# Side-chain swaps in a minibinder against a DUF4154 domain-containing protein

The target is a bacterial DUF4154 domain-containing protein.

Target sequence: MNLRFFQKIGLSMMIGTSLFLGGAPVQAAGSEETIKAALLFNIMKFVKWPSSGSLKVCAVGSSGMASALEQKLKGQNINGQSVSFAVTSAASAAACQVAIFEGGSVPGNFKSLPVLTVGNGGIVSFSVAVGKVQFSLDQTTAKKNNLGISAQLLKLAKSVY

Starting binder: QKINYREEFKEFLKEKGIELSEEQKFYIEFLGDLMDEYPELFEDQVDPELGKLFREFLEKKNQ

The two are predicted to dock like this:
């Protein structure tokens, strides 16, 4: 056996690593981000907004969670309401039904809006404990802002405020 | 092709005569999409008893 043959054969089998080409999003979700997206998607089914219109879901900044949630929302209705998704600014997210501040804190001006806020200090906040993703719900803020949270969902929360 | 572990797992539990709590029943529906798309993540995400039963279901299904 000579070393040149191994090098030629090995190189041809490595061409299949094209998934690192610059076209792939860097925000591909990890396991925690995939779980958070699934939890939020299903949480939305148990929340009632004061309007009966479409549900506009806004991510403030890009993230793996935002990408996973966008893919889950494609072609979906939630309780008969159509759903749209956008990556947007904090200012524009004030007009959305869901505003996601992944990896950051929810700005104080959102605490008086009928917006389901996701993030630190939001109506929905995630935490990781013992290798599992848990969520907490701020029922007090939700009620003040005319967002209805089902009793069934409250039972699944790690904490309810 | 299209995986529907949620319904198959419910049938598996019924065949074993296992009664779930109301919270466990709700959790199966609540995370059914996670169960179908990422079964290992669902297994780790639910309570240990339900996760163990789901692992047994998957092992039996793949035999």

All structures and changes in binding described here are computed, not measured.

## Helix 2 and its surroundings

Relative to the starting binder, L31M strengthens the predicted association. In binder helix 2, Leu31 only grazes target Leu39, whereas methionine packs against it, probably because its longer, flexible side chain reaches further. The pose shifts, and binder Val46 gains a backbone hydrogen bond to target Lys132. This variant becomes the parent sequence, the best design so far and the base for further swaps.

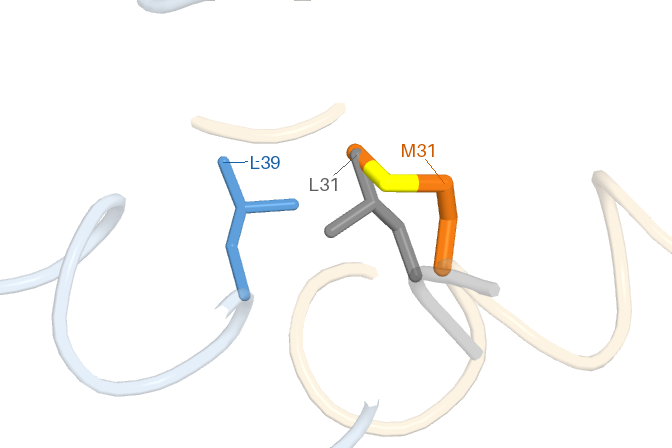
L31M beside target Leu39, with the old side chain gray, the new one orange and target residues blue. Throughout, dashed lines are the polar contacts of just the one model drawn; the text counts only contacts that most of the models share.

In silico, the affinity of Y27D+F30W+E49Q falls far below that of the parent sequence. Binder Phe30 had filled a largely hydrophobic pocket formed by target Leu39, Asn42, Ile43, Phe46, Phe135, Leu153 and Leu156. Binder Tyr27 also covered target Leu156, while binder Glu49 had no stable partner. Tryptophan may crowd the pocket and aspartate may suit its rim poorly, but no reliable pose emerges to show either.

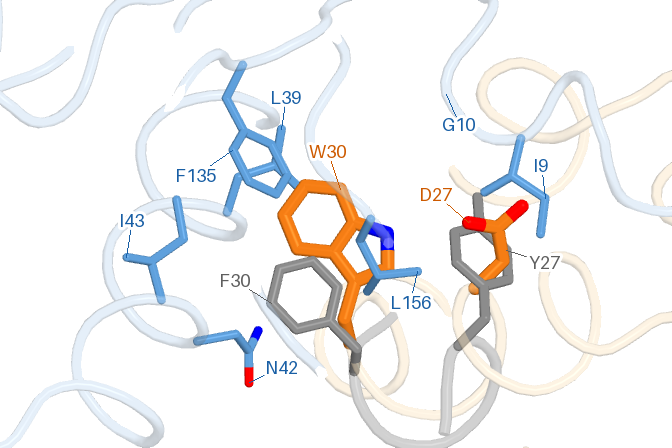
F30W and Y27D overlaid on the earlier pose, near target Leu39, Asn42, Ile43, Phe135 and Leu156.

Modelling places D33V+L41Y below the parent sequence. Valine touches target Ala38, Asn42 and Lys72 but cannot keep binder Asp33's salt bridges to target Lys45 and Lys72. In binder helix 3, Tyr41 retains target Thr34 and Ile35 but loses Ser31. Either the missing charge or the bulkier ring could be responsible.

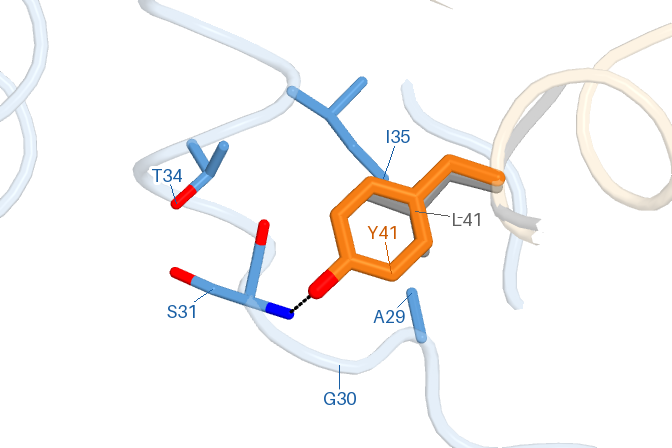
L41Y near target Ser31, Thr34 and Ile35.

If tested, Y27Q+D33W+E49V is expected to come out far behind the parent sequence. The swaps remove the ring lying on target Leu156 and the carboxylate paired with target Lys45 and Lys72, while binder position 49 has no steady contact to lose. Both losses plausibly matter, although the complex cannot be modelled with confidence.

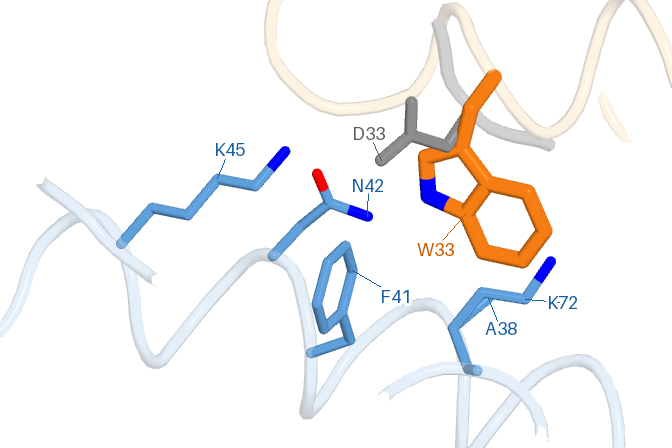
D33W among target Ala38, Phe41, Asn42, Lys45 and Lys72.

## Helix 3 and the center of helix 2

Compared with the parent sequence, D44A+K52E strengthens the modelled association. Binder Asp44 in helix 3 scarcely reached target Lys132, whereas Ala44 makes a backbone hydrogen bond to it in a shifted pose. The smaller side chain may let the main chain approach this target strand. Binder position 52 in helix 4 has no lasting contact before or after, but its charge reversal could contribute. Both swaps are carried forward.

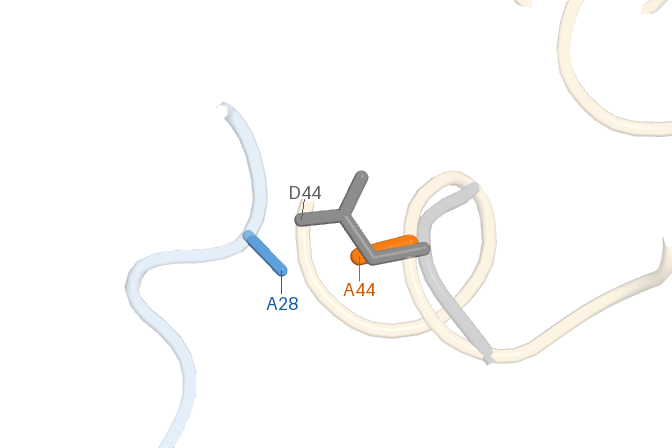
D44A near target Ala28.

The computed affinity of D33K+D47V declines sharply from that of the new parent sequence. Lysine replaces the acid that bridged target Lys45 and Lys72, probably turning attraction into repulsion. Val47 in a binder loop settles against target Phe5, but binder Ala44 loses its bond to target Lys132.

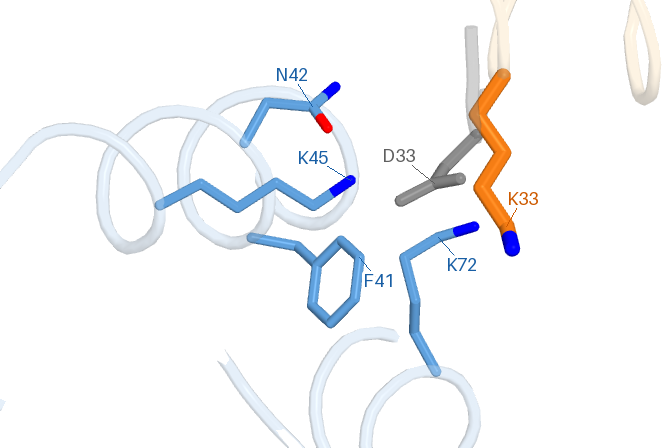
D33K with target Phe41, Asn42, Lys45 and Lys72.

Prediction puts I18V+F30Y+L50F far below the parent sequence, and no dependable pose is found. Tyrosine adds a hydroxyl that the hydrophobic pocket around binder Phe30 may not accommodate. However, binder Ile18 and Leu50 had rested on target Leu3 and Phe5, respectively, so those swaps may share the cost.

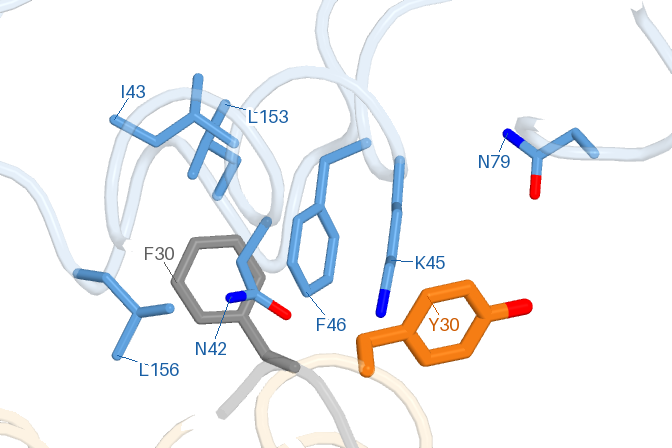
F30Y near target Asn42, Ile43, Phe46, Leu153 and Leu156.

In a test, L34S is predicted to trail the parent sequence by a wide margin. Binder Leu34 covered target Ile35 and Ala38, whereas serine hydrogen-bonds to target Asn42. The binder shifts: its Met31 trades packing on target Leu39 for a backbone bond to Asn42, and its Asp33 loses target Lys45. The new polar contacts appear to be a poor substitute for hydrophobic packing.

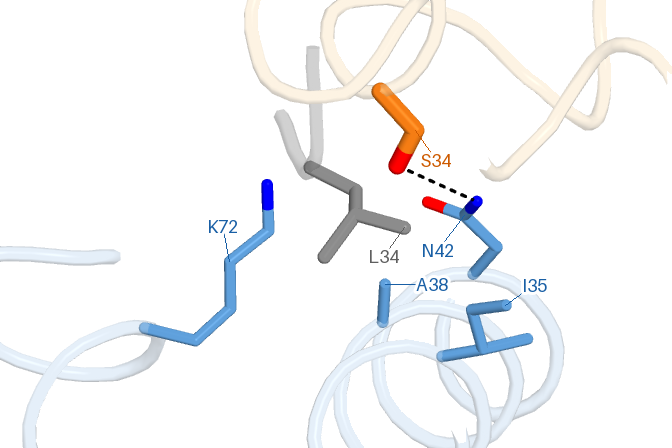
L34S with target Ile35, Ala38, Asn42 and Lys72.

Relative to the parent sequence, L34Y+D47I greatly weakens the predicted association. Binder Tyr34 still meets target Ile35 and Ala38, and binder Ile47 only brushes target Lys132. In the shifted pose, binder Phe30 loses target Leu39 and binder Asp33 loses its bridge to target Lys72. The larger ring may displace helix 2, though its effect is not isolated.

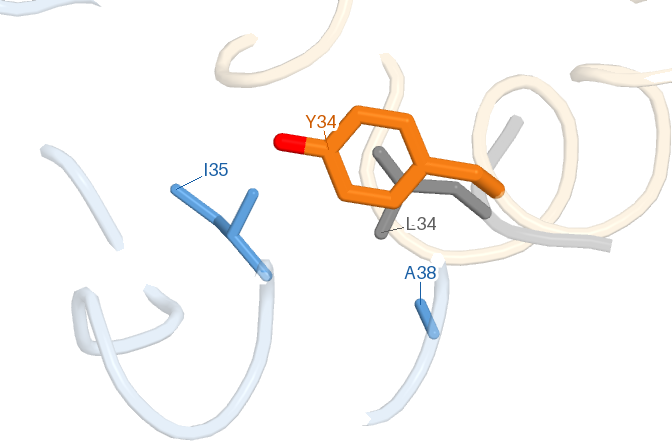
L34Y beside target Ile35 and Ala38.

## The hydrophobic pocket and the interface edges

In silico, E23K lowers affinity relative to the parent sequence. Binder Glu23, early in helix 2, lay against target Lys155, whereas lysine contacts target Leu156 as the pose shifts. Replacing an acid with a base near that target lysine may be unfavorable in this background.

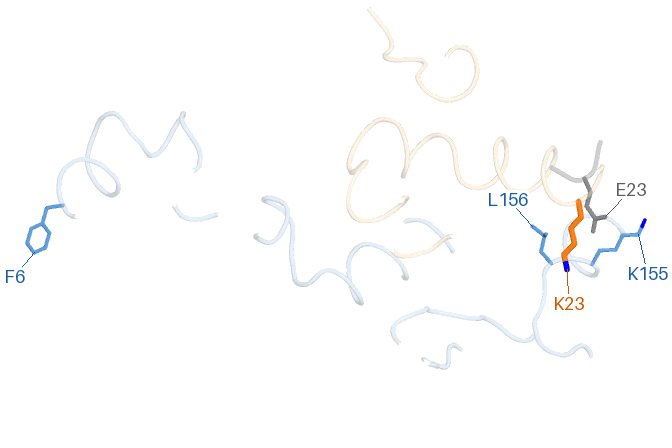
E23K near target Phe6, Lys155 and Leu156.

The calculation ranks E23F+E37M far below the parent sequence. Binder Phe23 likewise moves from target Lys155 to Leu156, while methionine gives up binder Glu37's salt bridge to target Lys72. The bond from binder Ala44 to target Lys132 also disappears. Added hydrophobic surface seems not to repay these polar losses.

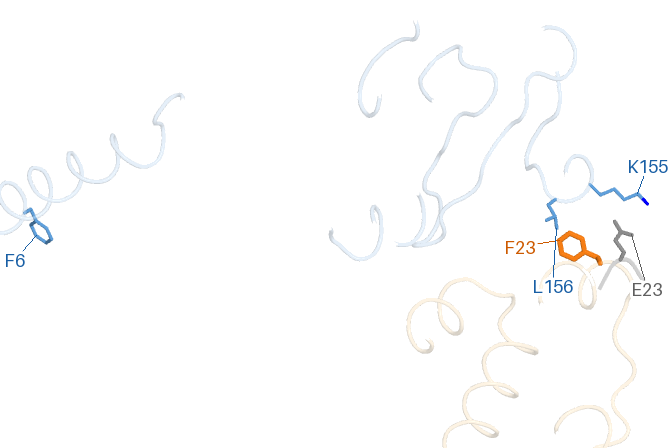
E23F near target Phe6, Lys155 and Leu156.

F30M+E49G is expected to finish behind the parent sequence if tested. Binder Met30 keeps the backbone bond to target Asn42 and still touches Phe46 and Leu156, but no longer reaches Leu39, Ile43, Phe135 or Leu153. This suggests an underfilled pocket. Glycine removes only a glancing contact with target Arg4, although it could also loosen binder helix 4.

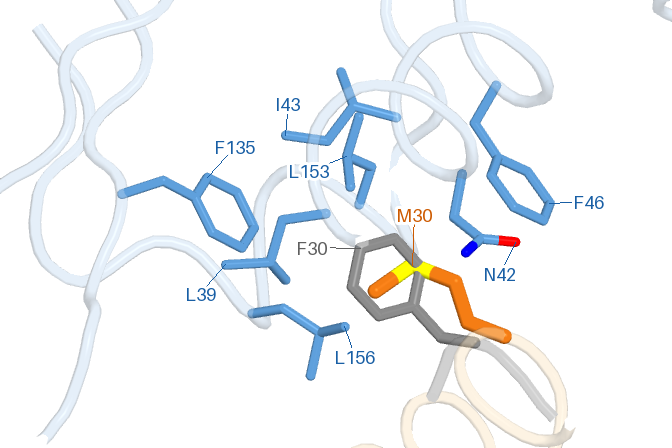
F30M among target Leu39, Asn42, Ile43, Phe46, Phe135, Leu153 and Leu156.

Against the parent sequence, M31N+Y38K+A44D weakens the modelled association severely. Binder Asn31 hardly reaches target Leu39, and lysine in the binder loop loses most of tyrosine's packing on target Thr34. Restoring binder Asp44 removes the backbone bond to target Lys132. Each site loses contact, so no swap can be singled out.

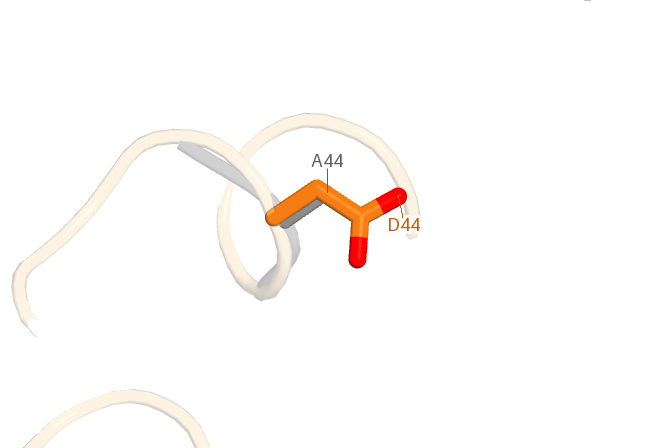
A44D, with no target residue near enough to be drawn.

The predicted affinity of L41T drops far below that of the parent sequence. Binder Leu41 spanned target Thr34 and Ile35, whereas the shorter, more polar threonine holds only Ile35. The pose moves, and binder Glu23 leaves target Lys155. Leucine's reach and hydrophobicity probably help seat helix 3.

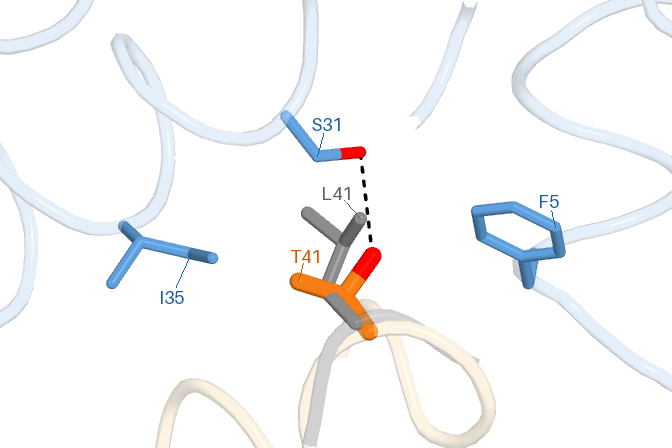
L41T with target Phe5, Ser31 and Ile35.

Modelling places E23K+Y38E+V46A above the parent sequence. Binder Lys23 again exchanges target Lys155 for Leu156. In the binder loops, Glu38 largely releases target Thr34, and Ala46 preserves the backbone bond to target Lys132. Binder Asp33 loses its bridge to target Lys45. These contacts do not explain the gain. Since E23K alone is unfavorable, the benefit presumably comes from the other swaps or from the combination. All three are carried forward.

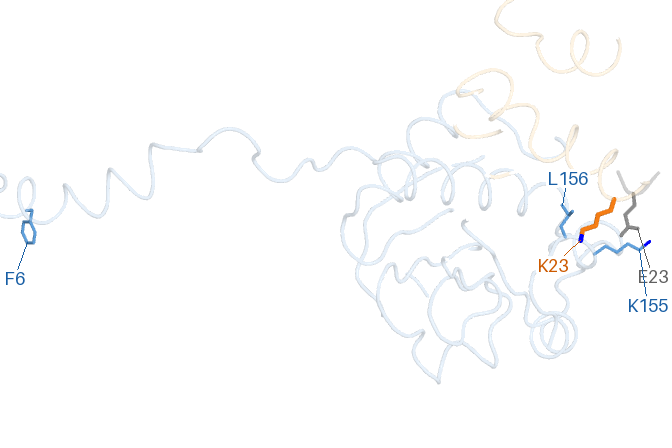
E23K in the combined variant, with target Phe6, Lys155 and Leu156.

## Along helices 2 and 3

If tested, K23Y is predicted to fall behind the updated parent sequence. Either side chain lies against target Leu156, so the local contact offers no explanation. Further along the helix, binder Asp33 regains target Lys45 but loses its hydrogen bond to Asn42 and its bridge to Lys72, which may be a poor exchange.

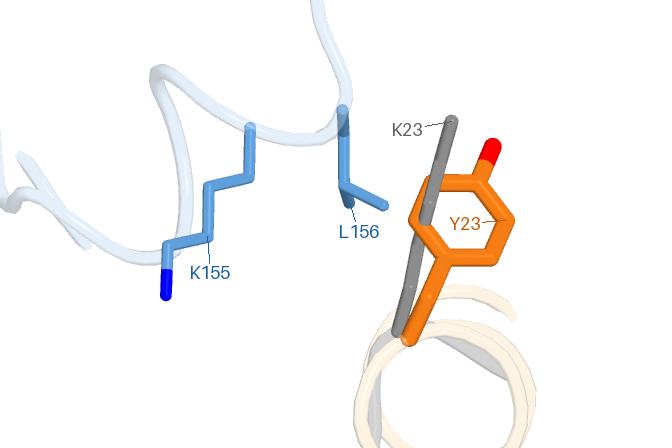
K23Y beside target Lys155 and Leu156.

Relative to the parent sequence, L34F+E37W+Q45Y greatly weakens the computed association. Binder Phe34 still contacts target Ala38. Binder Tyr45 keeps target Ile35 and the hydrogen bond to the Val133 backbone, but packs against Lys132 in place of Val133. Target Lys72 loses its salt bridges from binder positions 33 and 37, a plausible cause that cannot be separated from the added bulk.

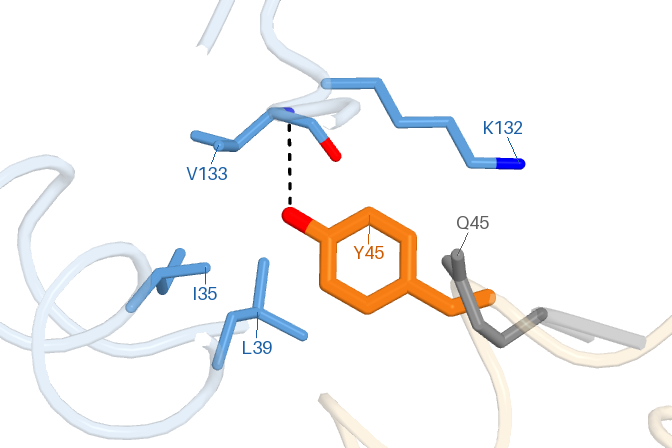
Q45Y with target Ile35, Leu39, Lys132 and Val133.

In silico, the affinity of M31L+L34I+E38D declines steeply from that of the parent sequence. Binder Leu31 touches target Leu39 and Asn42, binder Ile34 keeps target Ala38, and binder Asp38 has no stable partner. However, binder Phe30 loses its backbone bond to target Asn42, and binder Leu41 leaves target Ser31 and Thr34. Even conservative swaps, taken together, appear to disturb neighboring contacts.

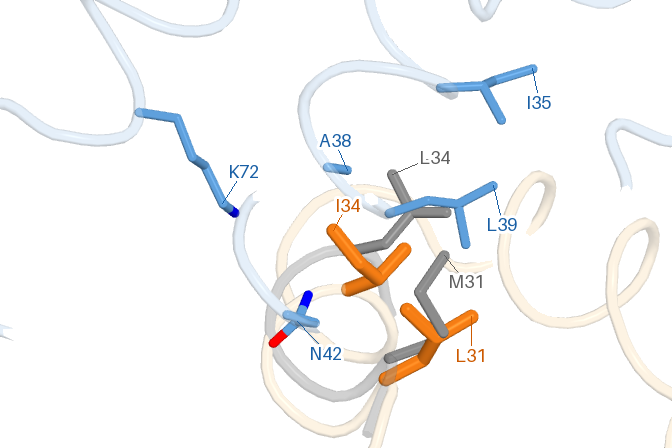
M31L and L34I with target Ile35, Ala38, Leu39, Asn42 and Lys72.

## The whole interface

The best design overall carries E23K+L31M+Y38E+D44A+V46A+K52E. It is predicted to bind far better than the starting binder, with a confidently modelled interface.

Final binder: QKINYREEFKEFLKEKGIELSEKQKFYIEFMGDLMDEEPELFEAQADPELGELFREFLEKKNQ

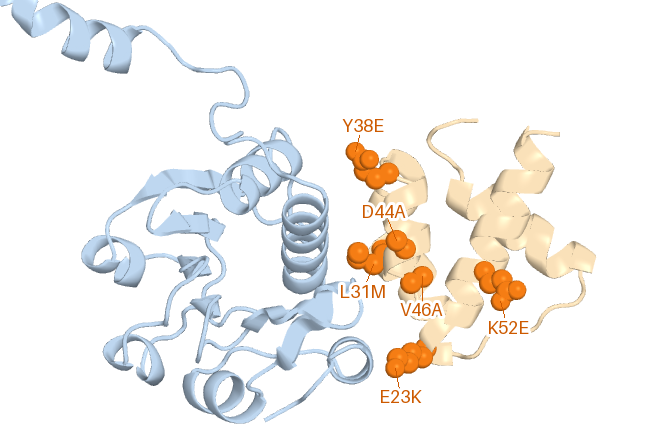
The final complex, with the target pale blue, the binder pale orange and side chains that differ from the start as orange spheres.

The predictions favor a hydrophobic face on binder helix 2. Its Phe30 fills the target pocket, its Phe26 and Tyr27 cover target Leu156, and its Met31 reaches target Leu39. Leucines at binder positions 34 and 41 suit the target helix around Ile35 and Ala38, while acids at 33 and 37 pair with target Lys72. Binder Gln45 bonds to the target Val133 backbone. The alanines on either side allow backbone bonds to target Lys132, though neither swap is tested alone.

The predictions most clearly disfavor small polar residues at binder positions 34 and 41. Combined variants also argue against replacing binder Phe30, removing the acids that face target Lys72, or placing bulky rings at binder positions 34 and 41.